Scientist: The target is the tRNA threonylcarbamoyladenosine biosynthesis protein TsaE, from an unclassified member of the Parcubacteria group.

Target sequence: MKRAENNTNIRTRNAEETKKIAAEMGRKLLVDIQAGAVTGPVILALQGDLGAGKTTFVQGLASGLGIDARVTSPTFTIMQRYPIPGLNGSLYHIDCYRLEGGEQLDAIHFNDIVADSRSIIAIEWPERVGARVPRGAHTVKFREGRRDEREIEIDFS

Starting minibinder: MVEELSREAFDELVESDNPIAVLEFISPDDPDGRLSVYIAEDGIYYAVSRVGGDDFREKLDEVREALEEHFDDVPEDALEEIEDAID

Predicted complex (target, then binder):
């Protein structure tokens, strides 16, 4: 089956709209996981240039999952982990920008993280680690539009 | 409160408790080099593995910035203790 049936294309006018859309996704994911409708980890491979809206999207996603902690860009940190209220799992925000290859993910036990069926994982700059990105990852592509507009294409795997 | 843990104790804490956040910093020059920080309401716990002195000082600044960006009231002595443990 082609995955085109699972593609979603969204245009947002500014960062607030991007956060709102991501928050609605987070709330739906939380409900679906609690109801057993989503099995296995949810992995989002966030592709796009610097400033294209990736971190804003993760901030919204975290809000929708009920996470109160402030989510920032992890450019200086490789990984940030936030437990998800109401689940025995976490949101992982991984930024591969500074990585030279996938072997560096071994230090954070990446294989264990992506095997945890209740984890939601947002990976920025996934191309830096190539094949370490699991095949089941959903690709989220961010493109800048005019001014503060963003185009977000989600290819659900 | 700021407390250094062994790697094993840190891993057990992460498995058995519910932090506000966990941060991981990885050395670009040493794949086994890392600094792990566990942030909770009662304090900060950290573990250090194979971290070089001078090269890691830049990472320490990143830890300070990350803590300040994530939390409004990080104690100044918490940052100082992490700095001391790394040296």
């Amino acid at each position: 089956m082609k995955r085109a049936e699972n593609n979603t294309n969204i245009r947002t006018r500014n960062a607030e709209e991007t956060k709102k859309i991501a928050a609605e996704m987070g709330r739906k994911l939380l409900v679906d996981i609690q109801a057993g409708a989503v099995t296995g980890p949810v992995i989002l491979a966030l592709q796009g240039d610097l400033g294209a809206g990736k971190t804003t999207f993760v901030q919204g996603l975290a809000s929708g999952l009920g996470i109160d902690a402030r989510v920032t860009s992890p450019t200086f940190t490789i990984m940030q982990r936030y437990p998800i209220p109401g689940l025995n799992g976490s949101l992982y925000h991984i930024d591969c920008y500074r990585l030279e290859g996938g072997e560096q993910l071994d230090a954070i036990h990446f294989n264990d993280i992506v095997a945890d069926s209740r984890s939601i994982i947002a990976i920025e700059w996934p191309e830096r680690v190539g094949a370490r990105v699991p095949r089941g990852a959903h690709t989220v592509k961010f493109r800048e539009g005019r001014r503060d507009e963003r185009e977000i294409e989600i290819d659900f795997s | 409160m700021v407390e250094e843990l062994s790697r094993e104790a840190f891993d057990e804490l992460v498995e058995s408790d519910n932090p506000i956040a966990v941060l991981e910093f990885i050395s670009p020059d040493d794949p086994d080099g890392r600094l792990s920080v566990y942030i909770a309401e009662d304090g900060i716990y950290y573990a250090v593995s194979r971290v070089g002195g001078d090269d890691f000082r830049e990472k320490l600044d990143e830890v300070r910035e990350a803590l300040e960006e994530h939390f409004d009231d990080v104690p100044e002595d918490a940052l100082e203790e992490i700095e001391d443990a790394i040296d």

All structures and binding effects here are computed, and none has been checked by experiment.

What happens in the first trial, with Arg34Leu and Glu69Asn in the binder?

Colleague: The pair is predicted to be advantageous and is kept. Arg34 hydrogen-bonds to the backbone of target Ala107, which Leu34 only grazes, while position 69 stays against target Thr72. Leucine may suit the nonpolar surroundings, but the contacts don't explain the gain.

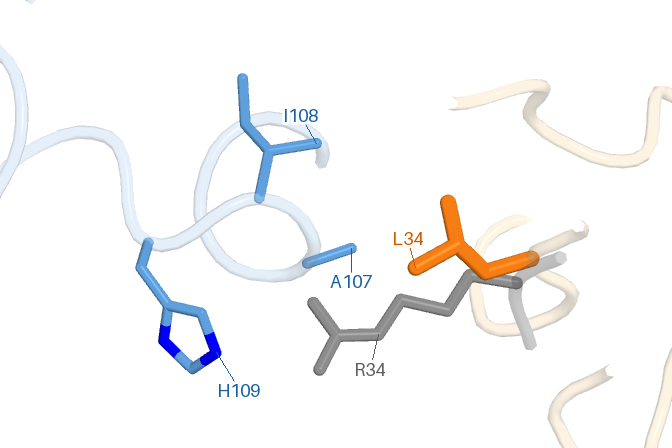
Arg34Leu near target Ala107 and Ile108, with the old side chain gray, the new one orange and target residues blue. Each close-up shows one of several predicted models, with close polar atoms joined by dashes; the discussion ignores those that don't recur across predictions.

Scientist: What about Leu23Tyr, Tyr38Phe and His70Tyr?

Colleague: They are predicted to be tolerated, with no real gain, and aren't kept. Tyr23 adds a hydrogen bond to target Tyr82, but position 70 leaves target Arg70 and Tyr82 for Ala69, so the effects may cancel. Position 38 has no consistent contact.

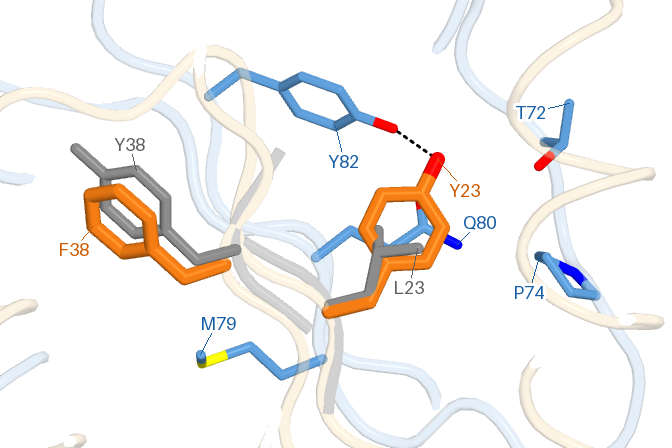
Leu23Tyr and Tyr38Phe, with target Gln80 and Tyr82.

Scientist: And Ile26Pro with His70Glu?

Colleague: These are disfavored by the calculation, and no reliable complex emerges. Ile26, in the binder's second strand, shares a backbone hydrogen bond with target Phe76. Proline lacks an amide hydrogen and could disrupt that pairing, though replacing His70, which touches target Arg70 and Tyr82, may contribute.

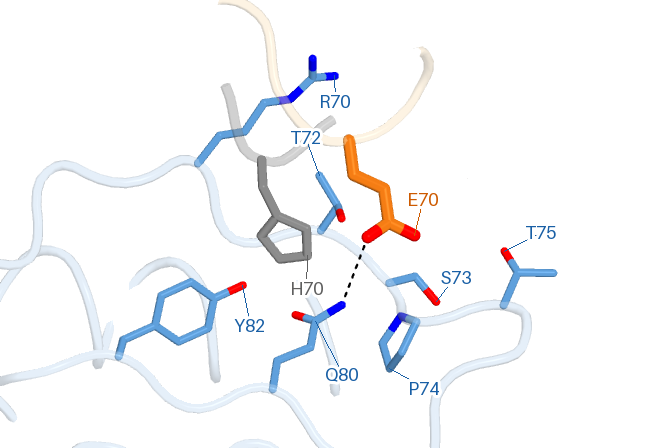
His70Glu, with target Arg70 and Tyr82.

Scientist: How do Glu24Arg, Phe25Ile and Asp72Tyr fare?

Colleague: They are predicted to be severely damaging, leaving the binder's placement uncertain. Glu24 normally rests on target Met79 and Ile108, Phe25 on target Thr77, and Asp72 forms a salt bridge with target Arg70. Tyrosine cannot replace that charge, but any of the three could be responsible.

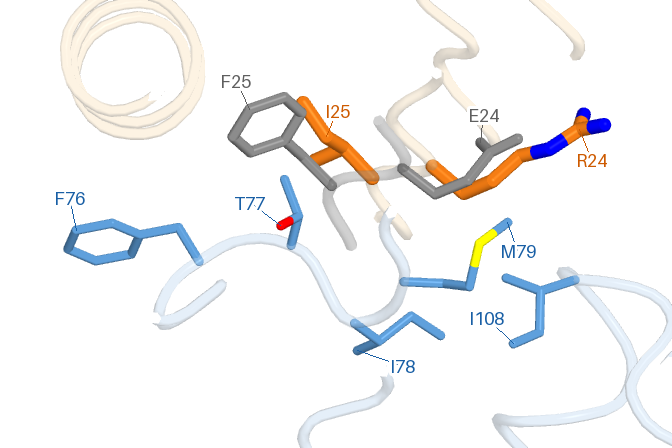
Glu24Arg and Phe25Ile, with target Thr77, Met79 and Ile108.

Scientist: What of Glu24Thr, Ile26Val and Glu62Gln?

Colleague: The calculation disfavors them and gives no dependable arrangement. Shorter side chains at 24 and 26 might cover target Ile78, Met79 and Ile108 less well, while Gln62 removes a charge beside target Thr75 and Phe76.

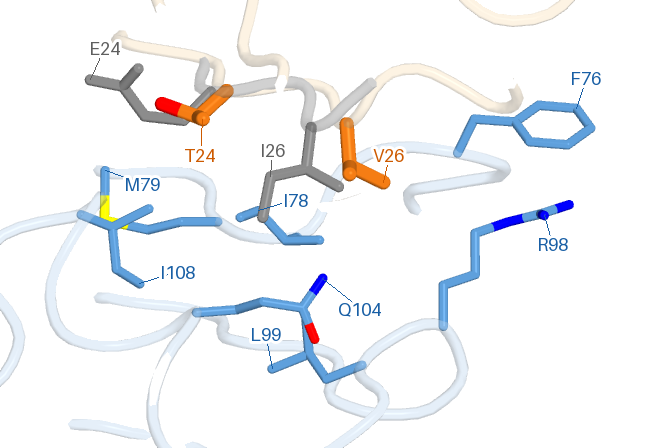
Glu24Thr and Ile26Val, with target Ile78, Met79 and Ile108.

Scientist: And Pro28Ile, Glu62Ile and Ala66Phe?

Colleague: This set is predicted to be tolerated, but the best design so far stands. Position 28 loses target Phe76, and position 62 keeps it but loses target Thr75. Position 66 trades target Pro74 for Ala69 and Tyr82, so its new ring may compensate.

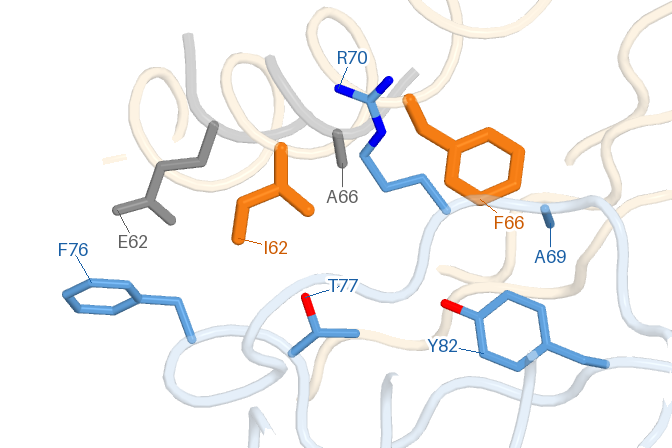
Glu62Ile and Ala66Phe near target Ala69, Phe76 and Tyr82, with the old binder superimposed on the new pose.

Scientist: What do Ala21Glu and Pro28Val do?

Colleague: They are strongly disfavored by the calculation, with no trustworthy pose. Ala21 lies against target Tyr82 and Pro28 against target Phe76. A larger, charged residue may fit poorly at 21, though the loop swap could matter too.

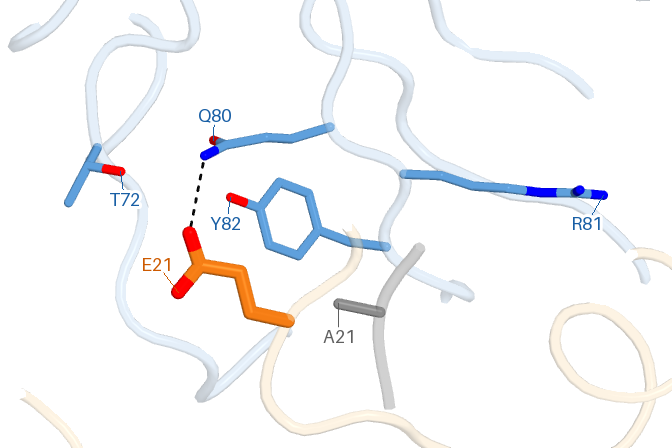
Ala21Glu, with target Arg81 and Tyr82.

Scientist: How about Leu23Tyr with Tyr46Leu?

Colleague: The calculation favors this pair, and both carry forward. Like leucine, Tyr23 lies against target Gln80, but it also hydrogen-bonds to target Tyr82, which leucine's side chain cannot do. Position 46 has no lasting contact. Elsewhere, binder Asp11 gains target His109, and binder Glu62 gains target Pro74 and Thr75. Tyr23 plausibly helps, although it brought no net gain with its earlier partners.

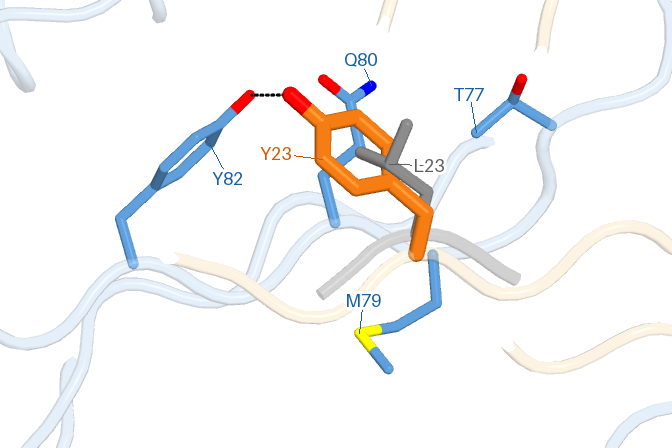
Leu23Tyr, with target Gln80 and Tyr82.

Scientist: What follows from Val14Ala, Pro28Ser and Glu62Arg?

Colleague: Together they are predicted to be damaging. Glu62 now hydrogen-bonds to the backbone of target Thr75, Phe76 and Thr77, and to Thr77's side chain. Arginine, a donor rather than an acceptor, retains only packing against Phe76. Ser28 loses that ring, and Ala14's new backbone bond to target Arg81 apparently cannot compensate.

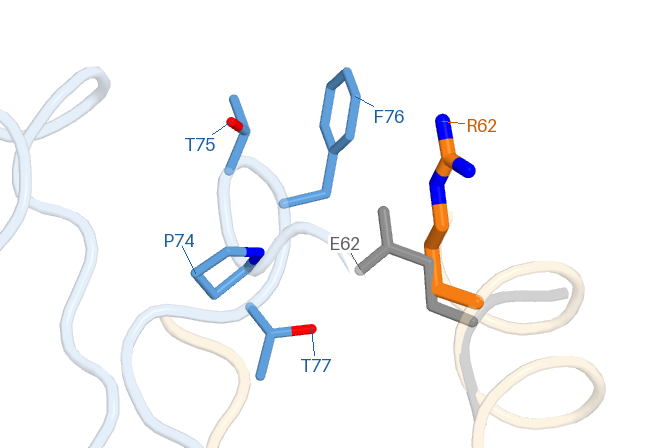
Glu62Arg, with target Thr75, Phe76 and Thr77.

Scientist: And Val22Leu, Tyr23Asp and Glu62Ile?

Colleague: They are heavily disfavored by the calculation, which cannot place the binder reliably. Val22 pairs with target Arg81, Tyr23 bonds to target Tyr82, and isoleucine cannot reproduce Glu62's hydrogen bonds. Since Glu62Ile was tolerated in another setting, the strand swaps may matter more.

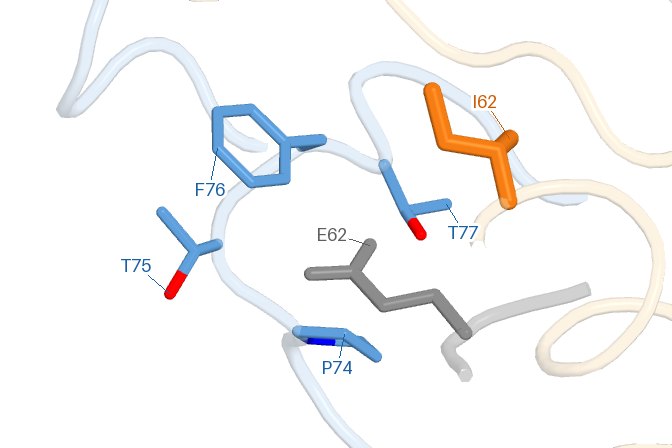
Glu62Ile near target Thr75, Phe76 and Thr77, with the variant superimposed on the earlier design's pose.

Scientist: What about Glu15Arg, Lys59Met and Asn69Asp?

Colleague: These are predicted to be advantageous and join the best design so far. Arg15 makes no stable contact, but removing Glu15 may relieve repulsion from target Asp112. Met59 stays on target Phe76 without lysine's charge. Asp69 keeps the hydrogen bond to target Arg70's backbone and brings a complementary charge. Their separate contributions are unknown.

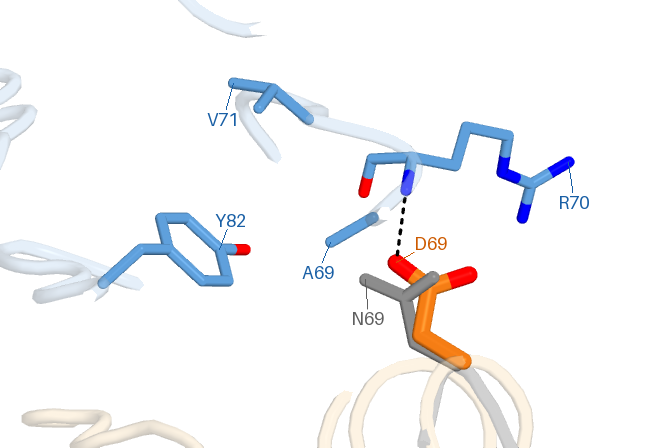
Asn69Asp, with target Ala69 and Arg70.

Scientist: How do Glu24Asn, Leu34Asp and Glu58Lys compare?

Colleague: They are predicted to be highly damaging. Positions 24 and 58 keep their partners, but Leu34 by now rests on target Ala107 and Ile108, whereas Asp34 only brushes Ala107. A carboxylate probably suits that nonpolar patch poorly.

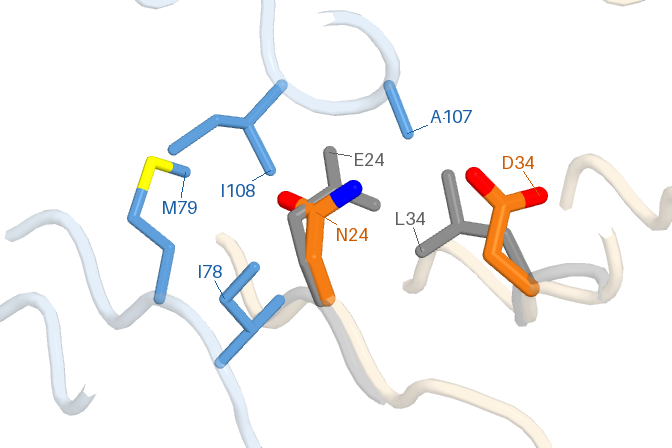
Glu24Asn and Leu34Asp, with target Met79, Ala107 and Ile108.

Scientist: And Ile20Leu, Tyr23Trp and Glu24Gly?

Colleague: The calculation disfavors this trial. Trp23 reaches target Pro74 and Thr77 but loses the bond to target Tyr82. Gly24 preserves backbone pairing yet has no side chain to cover target Met79 and Ile108. Either loss could matter, while position 20 remains marginal.

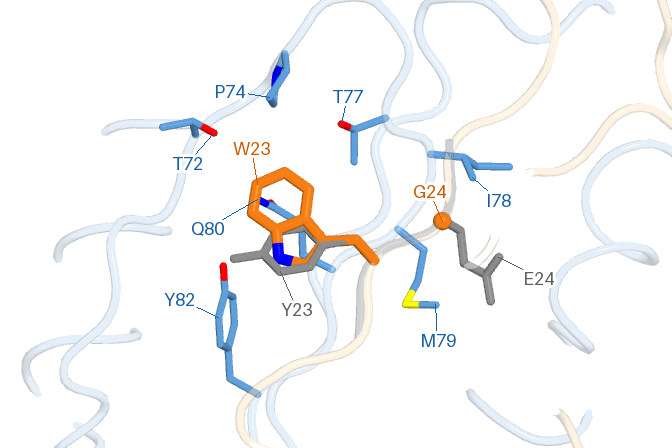
Tyr23Trp and Glu24Gly, with target Thr77, Met79 and Tyr82.

Scientist: What happens with Phe25Thr, Met59Ile and His70Met?

Colleague: That combination is predicted to be very damaging. Thr25 exchanges packing on target Thr77 for a hydrogen bond to target Phe76's backbone. Ile59 stays on Phe76, while target Tyr82 loses both its contact with binder position 70 and its bond to binder Tyr23. Losing the ring at 25 may loosen the fit.

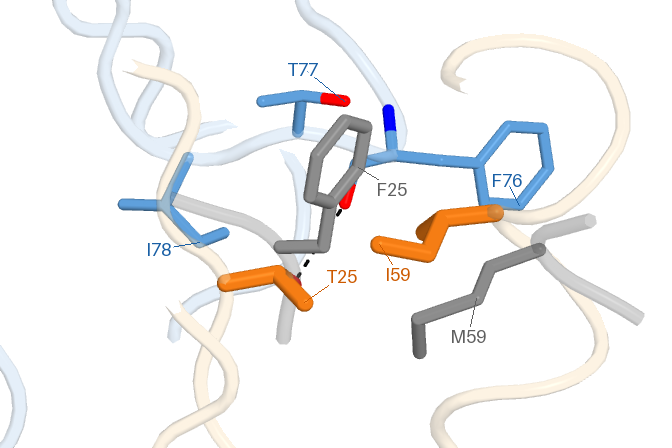
Phe25Thr and Met59Ile, with target Phe76 and Thr77.

Scientist: What of Val14Gln, Pro28Thr and Glu58Phe?

Colleague: The calculation strongly disfavors them, and the complex becomes uncertain. Val14's backbone bonds to target Arg81, while Pro28 and Glu58 both touch target Phe76. Changing two neighbors of that ring may spoil its seating.

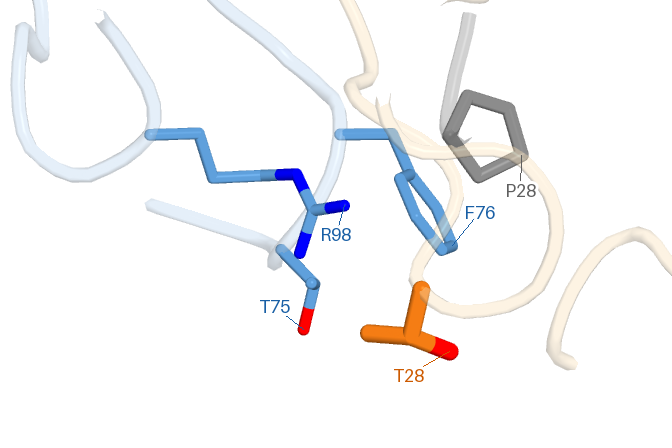
Pro28Thr near target Phe76 and Arg98, with the variant superimposed on the earlier design's pose.

Scientist: And Tyr23Ile with Pro28Asp?

Colleague: These swaps are predicted to be damaging. Ile23 keeps target Gln80 but loses Tyr82, and Asp28 leaves target Phe76 for a salt bridge with target Arg98. The charge pair apparently cannot make up for the lost contacts.

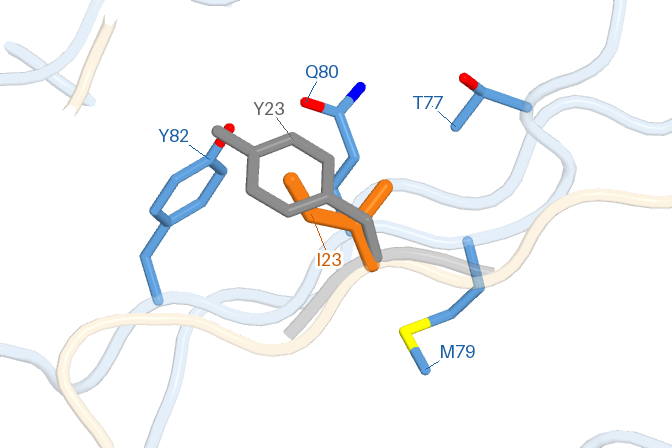
Tyr23Ile, with target Gln80 and Tyr82.

Scientist: How about Ile26Ala, His70Asn and Glu81Arg?

Colleague: They are favored by the calculation and kept. Ala26 preserves the backbone bond to target Phe76 and packing on target Ile78, suggesting bulk is unnecessary there. Asn70 gives up target Tyr82, and position 81 has no regular contact before or after. The contacts leave this gain unexplained.

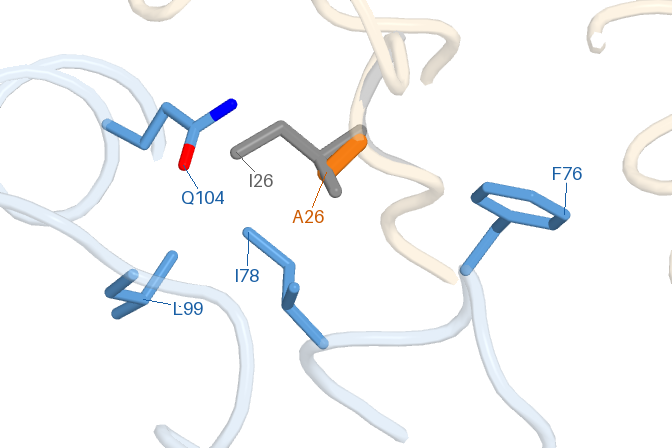
Ile26Ala, with target Phe76 and Ile78.

Scientist: Which design is best overall?

Colleague: That one, which the calculation greatly favors over the start, with a confidently modeled interface. It carries Glu15Arg, Leu23Tyr, Ile26Ala, Arg34Leu, Tyr46Leu, Lys59Met, Glu69Asp, His70Asn and Glu81Arg.

Final sequence: MVEELSREAFDELVRSDNPIAVYEFASPDDPDGLLSVYIAEDGIYLAVSRVGGDDFREMLDEVREALEDNFDDVPEDALERIEDAID

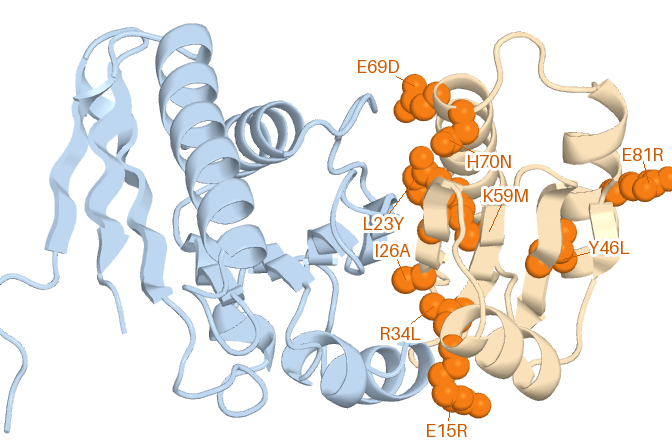
The final complex, with the target pale blue, the binder pale orange and side chains that differ from the start as orange spheres.

Scientist: So what does this target want from a binder?

Colleague: The predictions favor a strand, binder residues 22 to 26, paired along the target backbone from Phe76 to Arg81. Because swaps came in groups, side-chain preferences are inferences: tyrosine at 23 for target Tyr82, glutamate's reach at 24 for target Met79 and Ile108, and phenylalanine at 25 for target Thr77. Alanine suffices at 26.

Around that strand, they favor Pro28 and Met59 against target Phe76, Glu62 bonding to the loop that carries it, nonpolar Leu34 by target Ala107 and Ile108, and Asp69 by target Arg70. They argue against proline or glycine in the pairing strand, a positive charge at binder position 62, and acidic side chains at binder positions 15, 21, 23, 28 and 34.